Redesigning a minibinder against a Y1 transposase domain

A cysteine flanked by two tyrosines sits in the middle of this site, on a helix that also carries methionine, leucine and glutamate. The target is the Transposase Y1 Tnp domain-containing protein from Pseudohongiella spirulinae, possibly one domain of it. Every structure and every outcome described here is computed; nothing has been measured.

Target sequence: MFREPRDYRYYLKLWMDCAKRYGLDVHAFCEMTNHIHFLVTNRQKDAISRTMQTVGSNYARYVNREYDRTGSLWEGRHRAHLVQGMEYVMQCYCYIELNPVRTGIAAKPSDYPWSSYHNTAIGSPGWLTRHGTALTDEDAFEVEVCDYH

The cysteine is Cys94. Around it lie the target's Met86, Glu87, Met90, Tyr93, Glu97 and Leu98, bordered by Lys108 to Ser110, Tyr117, Thr120 and a loop running through His131 to Glu138. The binder is an 89-residue helical minibinder.

Starting binder: MSDEELKKKLKKEFEKIMKNKKAKLSEGAKVFKKLYKAMHESKDKKIKIEYAKMLAGLYIHLADRFGVKEASKELKKVIKEFKEKKKKQ

Structure prediction before any mutation:
Amino acid sequence: MFREPRDYRYYLKLWMDCAKRYGLDVHAFCEMTNHIHFLVTNRQKDAISRTMQTVGSNYARYVNREYDRTGSLWEGRHRAHLVQGMEYVMQCYCYIELNPVRTGIAAKPSDYPWSSYHNTAIGSPGWLTRHGTALTDEDAFEVEVCDYH
Amino acid sequence: MSDEELKKKLKKEFEKIMKNKKAKLSEGAKVFKKLYKAMHESKDKKIKIEYAKMLAGLYIHLADRFGVKEASKELKKVIKEFKEKKKKQ
């Protein structure tokens, strides 16, 4: 799914732009080589599906162009899982940002560059939507994206 | 003390731990315990979410400083003790 640092940056930018466009708040993320987690909240109907559709098609085009591939060789599939309750939201945050350590890719969360860990510092600017008062519609979802190839 | 006033107080304690490079794991765990209790006792969903974010940030920060295994051991003990106390009530 990702070959070089620029691929991670391109995918994340694409995701965040689409999330903003389709009304999706992003609370945490981690981009693994072939496996991506997001913790999100819908602010608009069908925001997850619309985001994933646009990201999937645009990223496939990027990969085909940048790596001289033809056809639809890249296939990202997603699953969205409801996360009910603030304790489980907390646990999902931790699970996402600690994933590089649990999988042995990094020794510490701070050593892995492609997660929201670097965006959660107090007062630091970042990619994350400000987590405010707006969980009135209120369910969080874990979105998992996998590269099956 | 109101929910908002308590949140502001605990946020200051959280920020002190996050900024103090010499804070011990036990000191972080004490702040985690206060935040965890406050999250469960708050009646304001917006404030509960702010607590959840602080709890996650603190957990991950302590895991970064002290190792995932050591931080998890200490913080899961805090959670377990809270749940056991809740059952007795």

Its helix 3 does most of the work. Ile49, Ala52, Leu55, Ala56, Tyr59 and Ile60 line up along the target helix, and Asp64 hydrogen-bonds to Ser110. Tyr36 on helix 2 and Lys83 on helix 4 both reach the target's Glu87. Each design below changes the parent sequence, meaning the best design so far.

1. The first design carries four replacements: phenylalanine 14 to tryptophan, glutamate 15 to aspartate, alanine 63 to valine and aspartate 64 to tyrosine. In this variant the binder's hold on the target is predicted to be much weaker, and the parent sequence stands. The model finds no dependable placement for the binder, so new contacts cannot be read. In the parent, only Asp64 of the four makes substantial contact, against the target's Lys108, Pro109 and Ser110. Losing its negative charge beside a lysine may contribute, but the four changes are not separated.

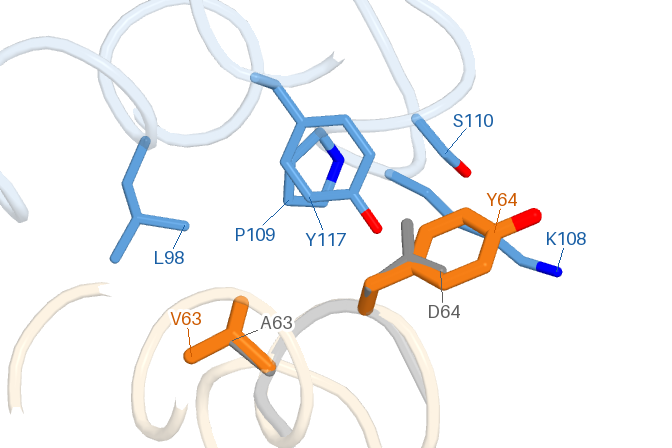
Aspartate 64 to tyrosine and alanine 63 to valine, laid onto the earlier design's pose, with old side chains gray, new ones orange and the target's Leu98, Lys108, Pro109, Ser110 and Tyr117 blue. The close-ups each come from a single predicted structure, whose polar contacts are dashed; the description keeps to bonds found in a majority of the models.

2. Next comes a single replacement on helix 3, lysine 46 to asparagine. Relative to the parent sequence, it is predicted to make an equivalent binder of the target, and it is not carried forward. Neither side chain holds a lasting contact with the target, which probably explains why exchanging a charged residue for a smaller polar one matters so little.

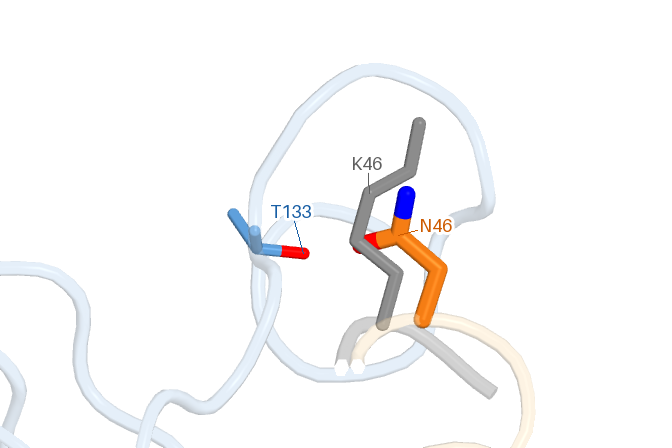
Lysine 46 to asparagine, with the target's Thr133.

3. This design combines tyrosine 36 to methionine, methionine 39 to asparagine, lysine 45 to phenylalanine and isoleucine 49 to tyrosine. The short version: likely worse binding, by prediction, so the parent sequence is kept. Tyr36 gives up its hydrogen bond to the target's Glu87, and Met36 finds no stable partner. Phe45 gains Met86 and Asp137, while Tyr49 keeps Met86 and exchanges Leu135 for Val89. The lost polar contact may outweigh the added aromatic surface, though the set cannot say which change is responsible.

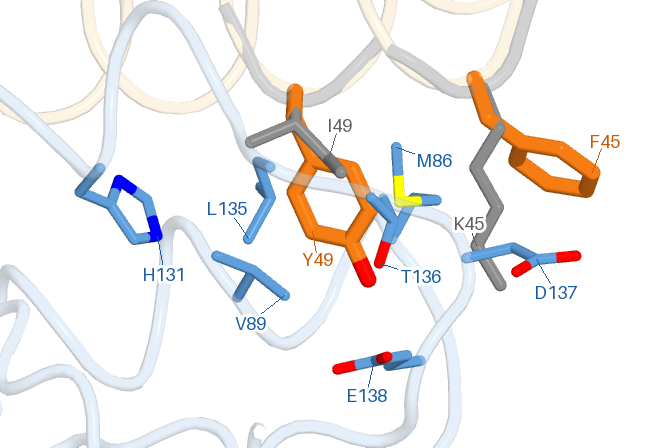
Isoleucine 49 to tyrosine and lysine 45 to phenylalanine, near the target's Met86, Val89, His131, Leu135, Thr136, Asp137 and Glu138.

4. Four replacements are made together: lysine 45 to leucine, lysine 46 to glutamate, valine 68 to serine and isoleucine 79 to alanine. When they are introduced, binding to the target is expected to decline sharply, and none is retained. The binder has no trustworthy modelled position. Beforehand, Val68 rests against the target's Val101, Ile79 only grazes Glu87, and the two lysines have no lasting contact. Polar serine suits a valine neighbor less well, a possible part of the loss.

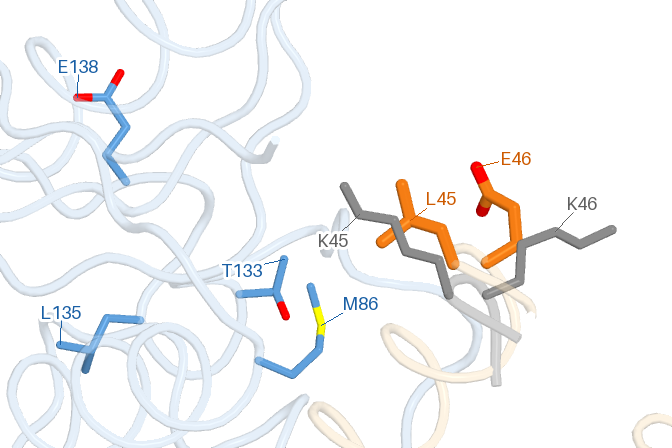
Lysine 45 to leucine and lysine 46 to glutamate, near the target's Met86, Thr133, Leu135 and Glu138.

5. Here tyrosine 36 becomes serine, lysine 46 phenylalanine, alanine 52 serine and lysine 53 tyrosine. Following these replacements, the modelled complex shows impaired binding, and the parent sequence remains. The binder shifts on the target. Tyr53 gains a broad set of neighbors, including the target's His27, Tyr93 and His131, and Phe46 reaches Leu135 and Thr136. Yet Ser36 loses Glu87, and Ser52 touches Met86 only lightly. More contacts do not bring a better prediction here, and the contacts alone do not settle why.

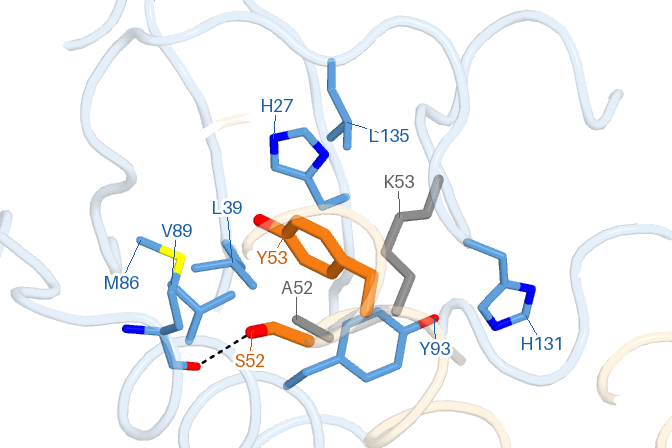
Lysine 53 to tyrosine and alanine 52 to serine, near the target's His27, Leu39, Met86, Val89, Tyr93, His131 and Leu135.

6. A single helix 1 replacement follows, methionine 18 to leucine. In this variant the binder's hold on the target is predicted to be unchanged, and the parent sequence is kept. Neither side chain settles against the target. Small gains appear elsewhere, Phe32 against Met90 and Ala63 against Leu98, without moving the outcome. One greasy side chain replacing another of similar size is a mild change, which fits.

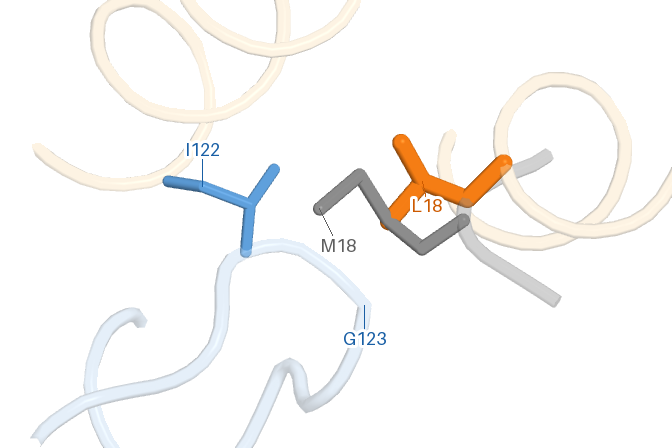
Methionine 18 to leucine, with the target's Ile122 and Gly123.

7. This design takes phenylalanine 14 to histidine, isoleucine 60 to phenylalanine, isoleucine 79 to methionine and lysine 83 to tyrosine. Relative to the parent sequence, the combination is predicted to be a much poorer binder of the target, and it is dropped. No reliable arrangement emerges. In the parent, Ile60 sits among the target's Cys94, Glu97, Leu98, Pro109 and Tyr117, and Lys83 forms a salt bridge with Glu87. A bulkier ring at 60 and a lost charge at 83 are both plausible causes, unseparated.

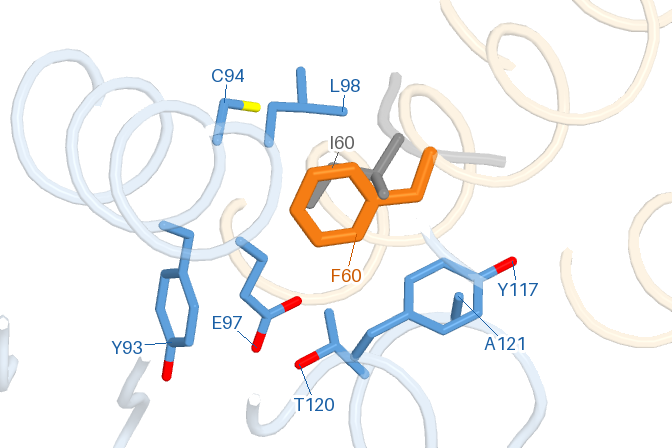
Isoleucine 60 to phenylalanine, near the target's Tyr93, Cys94, Glu97, Leu98, Tyr117, Thr120 and Ala121.

8. One residue changes on helix 3, leucine 55 to histidine. The short version: likely worse binding, as modelled, and the leucine stays. Leu55 packs against the target's Met90; His55 keeps no stable contact. Tyr36 also loses its packing on Glu87, and Val68 its packing on Val101. A more polar side chain is probably a poor partner for methionine, and since this replacement stands alone, the loss belongs to it.

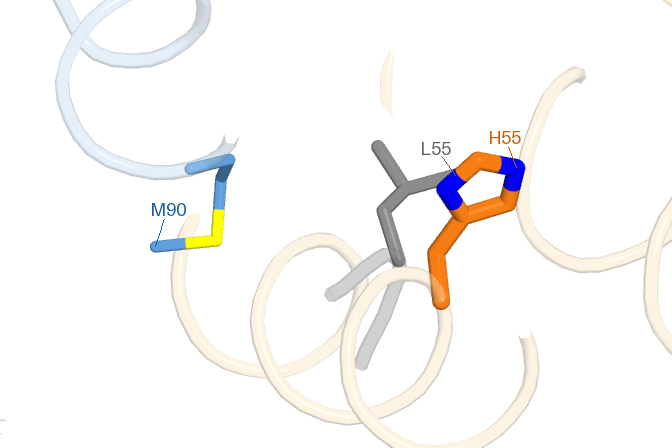
Leucine 55 to histidine, with the target's Met90.

9. The replacements are tyrosine 36 to lysine, histidine 40 to tyrosine, alanine 56 to glutamate and lysine 83 to aspartate. When they are introduced together, binding to the target is predicted to decline severely, and the parent sequence is unchanged. The binder cannot be placed with confidence. Previously Ala56 lies against the target's Tyr93, and Lys83 pairs with Glu87. Aspartate at 83 would set negative charge near negative charge, a likely contributor among several.

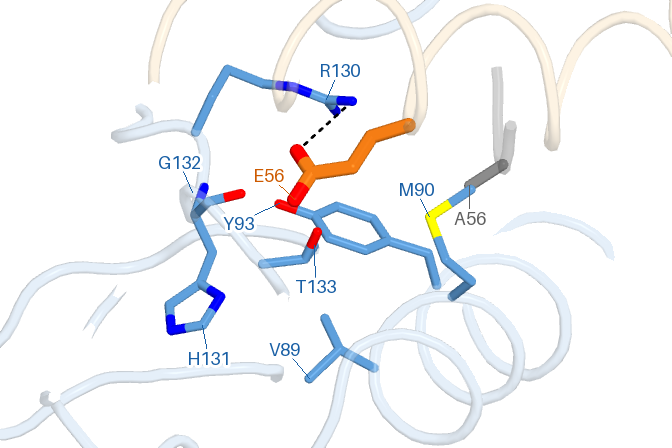
Alanine 56 to glutamate, near the target's Val89, Met90, Tyr93, Arg130, His131, Gly132 and Thr133.

10. Methionine 18 to leucine returns, joined by glutamate 27 to aspartate, isoleucine 49 to tyrosine and tyrosine 59 to proline. Following these replacements, the modelled complex shows badly impaired binding, and all four are set aside. Tyr49 now meets the target's His131 and Gly132 instead of Met86 and Leu135, while Pro59 keeps Cys94 but loses Leu98. Proline tends to disrupt helices, so position 59 is the natural suspect, though not an isolated one.

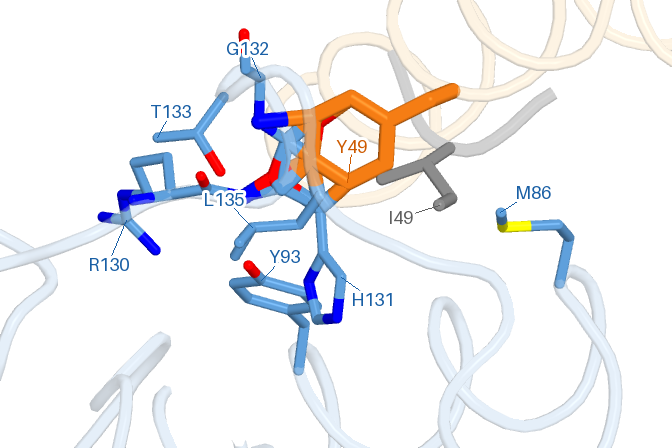
Isoleucine 49 to tyrosine, near the target's Met86, Tyr93, Arg130, His131, Gly132, Thr133 and Leu135.

11. Isoleucine 49 to tyrosine is now tried alone. In this variant the binder's hold on the target is predicted to be stronger, and Tyr49 joins the parent sequence. Ile49 touches the target's Met86 and Leu135; Tyr49 keeps both and adds Val89. Lys48 also gains Met86, and Asp64 packs on Ser110. The larger aromatic side chain probably covers more of this greasy patch. The losses in the two earlier sets containing this replacement therefore likely lie with their other changes.

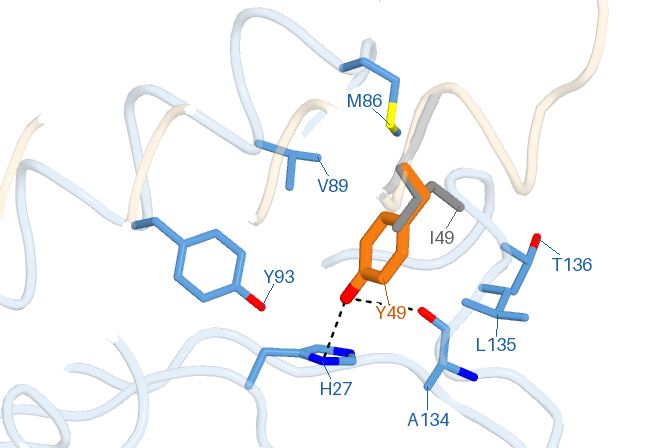
Isoleucine 49 to tyrosine, near the target's His27, Met86, Val89, Tyr93, Ala134, Leu135 and Thr136.

12. Glycine 57, on helix 3, becomes arginine. Relative to the parent sequence, this is predicted to be a better binder of the target, and Arg57 is carried forward. The glycine has no stable contact. Arg57 forms a salt bridge with the target's Glu97 and hydrogen-bonds to Thr120, both its side chain and its backbone. Positive charge opposite glutamate is the likely reason.

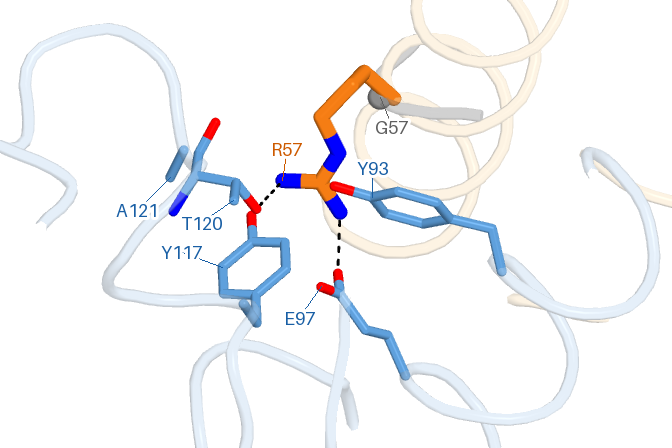
Glycine 57 to arginine, near the target's Tyr93, Glu97, Tyr117, Thr120 and Ala121.

13. This design takes lysine 45 to asparagine, lysine 46 to leucine, tyrosine 49 to leucine and arginine 57 to histidine. The short version: likely worse binding, again a prediction, and the parent sequence holds. Asn45 loses the salt bridge to the target's Asp139, Leu49 loses Val89 and a hydrogen bond to His27, and His57 merely brushes Tyr93, leaving Glu97 and Thr120. Lost charge pairing probably matters, but its share is unknown.

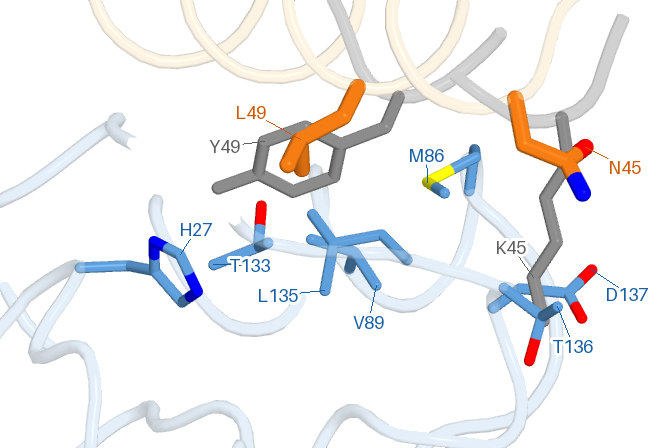
Tyrosine 49 to leucine and lysine 45 to asparagine, near the target's His27, Met86, Val89, Thr133, Leu135, Thr136 and Asp137.

14. Lysine 46 to glutamate, lysine 48 to arginine, alanine 56 to isoleucine and arginine 57 to methionine are combined. When they are introduced, binding to the target is expected to decline greatly, and none is kept. The binder moves on the target. Ile56 retains Met90 and Tyr93, but Met57 keeps only packing on Thr120. An uncharged side chain cannot pair with Glu97, a likely part of the loss.

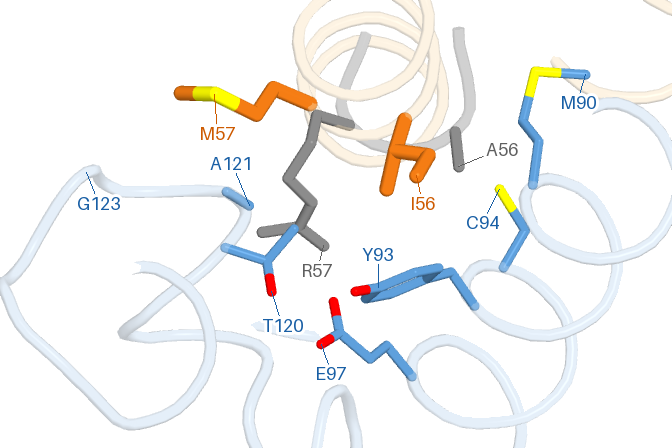
Alanine 56 to isoleucine and arginine 57 to methionine, near the target's Met90, Tyr93, Cys94, Glu97, Thr120, Ala121 and Gly123.

15. Tyrosine 49 goes back to isoleucine, alone. Following this replacement, the modelled complex shows impaired binding, so the tyrosine stays. Ile49 keeps the target's Met86 and Leu135 but loses Val89 and the hydrogen bond to His27. Lys45 and Lys48 also let go of Met86. The smaller, non-aromatic side chain likely covers less, matching the earlier gain in reverse.

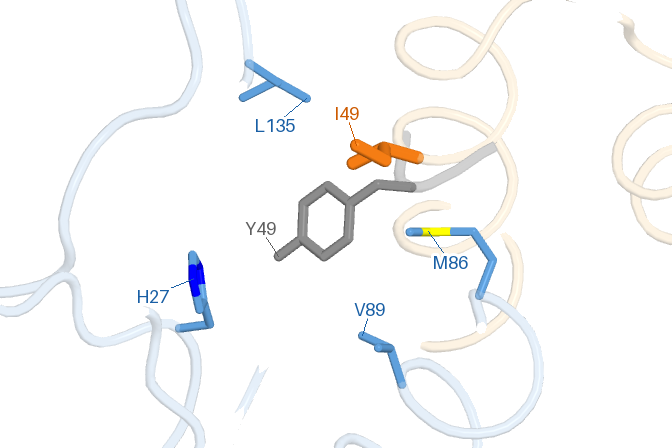
Tyrosine 49 to isoleucine, near the target's His27, Met86, Val89 and Leu135.

16. Four helix 3 replacements come together: lysine 53 to tryptophan, alanine 56 to methionine, tyrosine 59 to asparagine and isoleucine 60 to leucine. In this variant the binder's hold on the target is predicted to be stronger, and all four enter the parent sequence. The binder shifts. Trp53 packs on the target's Met90, Tyr93 and Arg130, and Met56 adds Cys94 and Thr120. Asn59 keeps Cys94 but gives up Leu98; Leu60 loses Tyr93 and Pro109 and gains Thr120. Tyr36 releases Glu87, which His40 now hydrogen-bonds, and Lys45 pairs with Glu138. Larger nonpolar surface at 53 and 56 may drive the gain, though no single change can claim it.

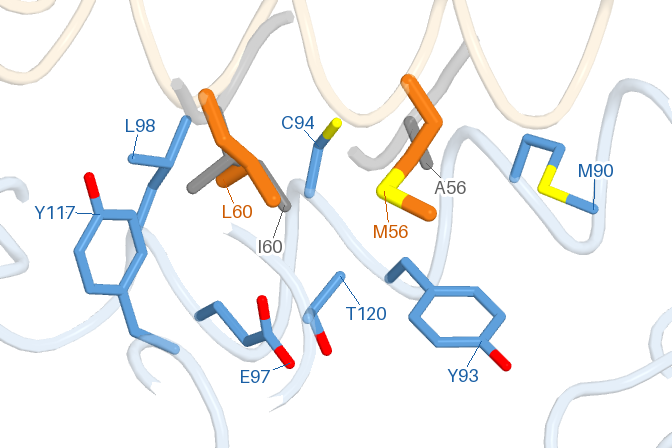
Isoleucine 60 to leucine and alanine 56 to methionine, near the target's Met90, Tyr93, Cys94, Glu97, Leu98, Tyr117 and Thr120.

17. Tyrosine 49 to glutamate is tested alone. Relative to the parent sequence, it is predicted to make a much poorer binder of the target, and it is rejected. In the shifted pose Tyr49 packs on the target's Met86, Met90, His131 and Gly132; Glu49 keeps only Gly132. Tyr36 regains Glu87, but Lys45 loses Glu138. A charged side chain is likely a poor match for two methionines.

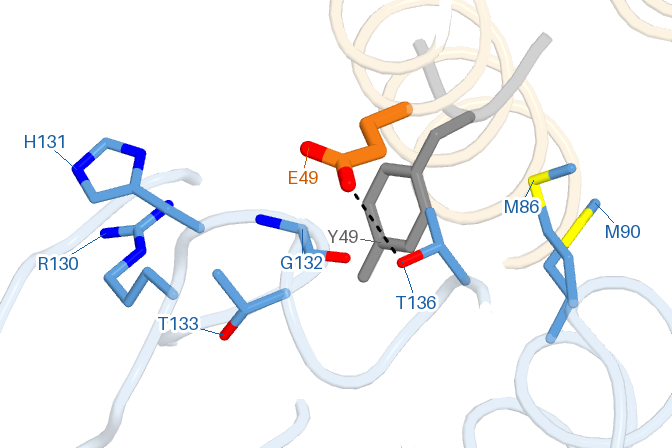
Tyrosine 49 to glutamate, near the target's Met86, Met90, Arg130, His131, Gly132, Thr133 and Thr136.

18. This design carries histidine 40 to glycine, tryptophan 53 to glutamate, leucine 60 to methionine and aspartate 64 to lysine. The short version: likely far worse binding, as predicted, and the parent sequence stays. No credible placement results. The parent's His40 bond to Glu87, Trp53 packing and Asp64 bonds to Ser110 are all at stake. Lysine at 64 would also face the target's Lys108, a plausible but unisolated problem.

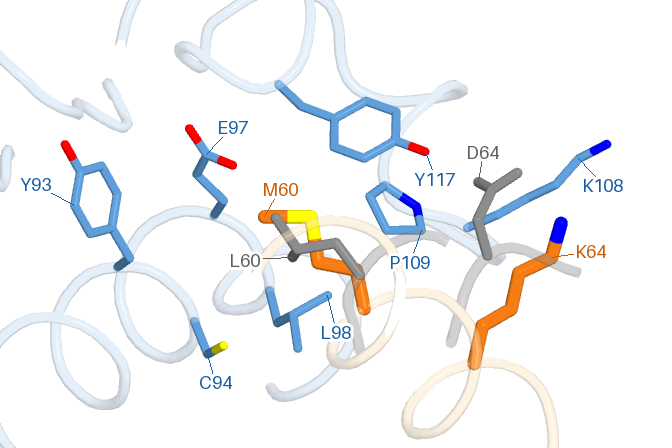
Leucine 60 to methionine and aspartate 64 to lysine, near the target's Tyr93, Cys94, Glu97, Leu98, Lys108, Pro109 and Tyr117.

19. Leucine 35 to tyrosine, tyrosine 49 to isoleucine, tryptophan 53 to lysine and leucine 60 to methionine are made together. When they are introduced, binding to the target is predicted to decline strongly, and none is adopted. Ile49 holds only the target's Leu135, and Lys53 barely reaches Gly132 and Leu135. Met60 keeps most of its neighbors, trading Thr120 for Ala121. Losing two aromatic side chains at once is the likeliest explanation.

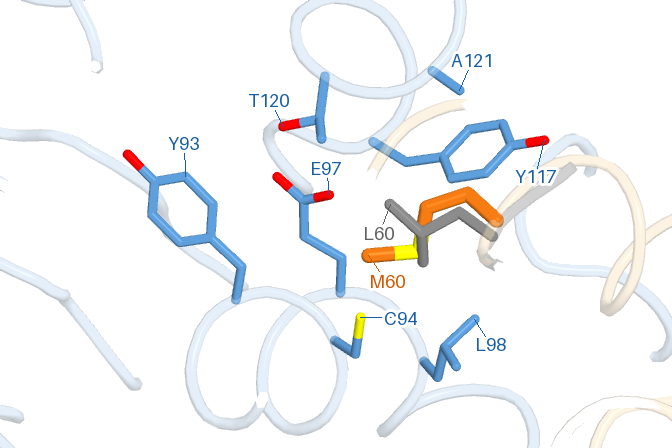
Leucine 60 to methionine, near the target's Tyr93, Cys94, Glu97, Leu98, Tyr117, Thr120 and Ala121.

The best design overall is therefore the parent sequence from design 16, with Tyr49, Trp53, Met56, Arg57, Asn59 and Leu60. It is predicted to bind far better than the starting binder.

Final binder: MSDEELKKKLKKEFEKIMKNKKAKLSEGAKVFKKLYKAMHESKDKKIKYEYAWMLMRLNLHLADRFGVKEASKELKKVIKEFKEKKKKQ

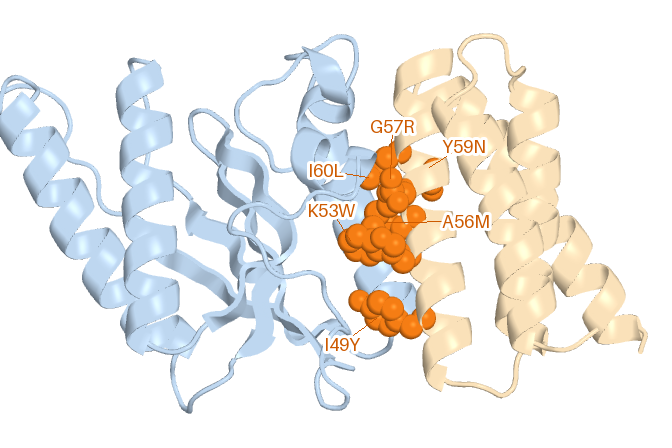
The whole final complex, with the target pale blue, the binder pale orange and the side chains that differ from the start as orange spheres.

What this target wants from a binder, as far as the predictions favor anything, is a helix with a broad nonpolar face and a few well-placed charges. Position 49 is the clearest case: tyrosine is favored over isoleucine and, by a wide margin, over glutamate, each tested alone. It covers the target's Met86 and neighboring residues. Position 57 favors arginine over glycine, also tested alone. Its salt bridge to Glu97 is absent from the final pose, where it hydrogen-bonds to the backbone of Thr120 and Ala121 instead.

Trp53, Met56, Asn59 and Leu60 are favored as a group around Met90, Tyr93 and Cys94, with their separate shares unknown. Charged residues at 53 or 56 appear only in sets that lose, so they are best avoided there, as is proline at 59, with the same caution. Leucine is favored over histidine at 55, although it has no lasting contact in the final pose. An acid at 64 suits Ser110 beside Lys108; both sets replacing it fare far worse, but neither isolates it. Lysine at 45 can pair with the acidic loop near Glu138, and a nonpolar residue at 68 fits Leu98 and Val101, again without isolated tests. Positions 18 and 46 tolerate the single changes tried in the starting binder, so effort is better spent on the helix 3 face.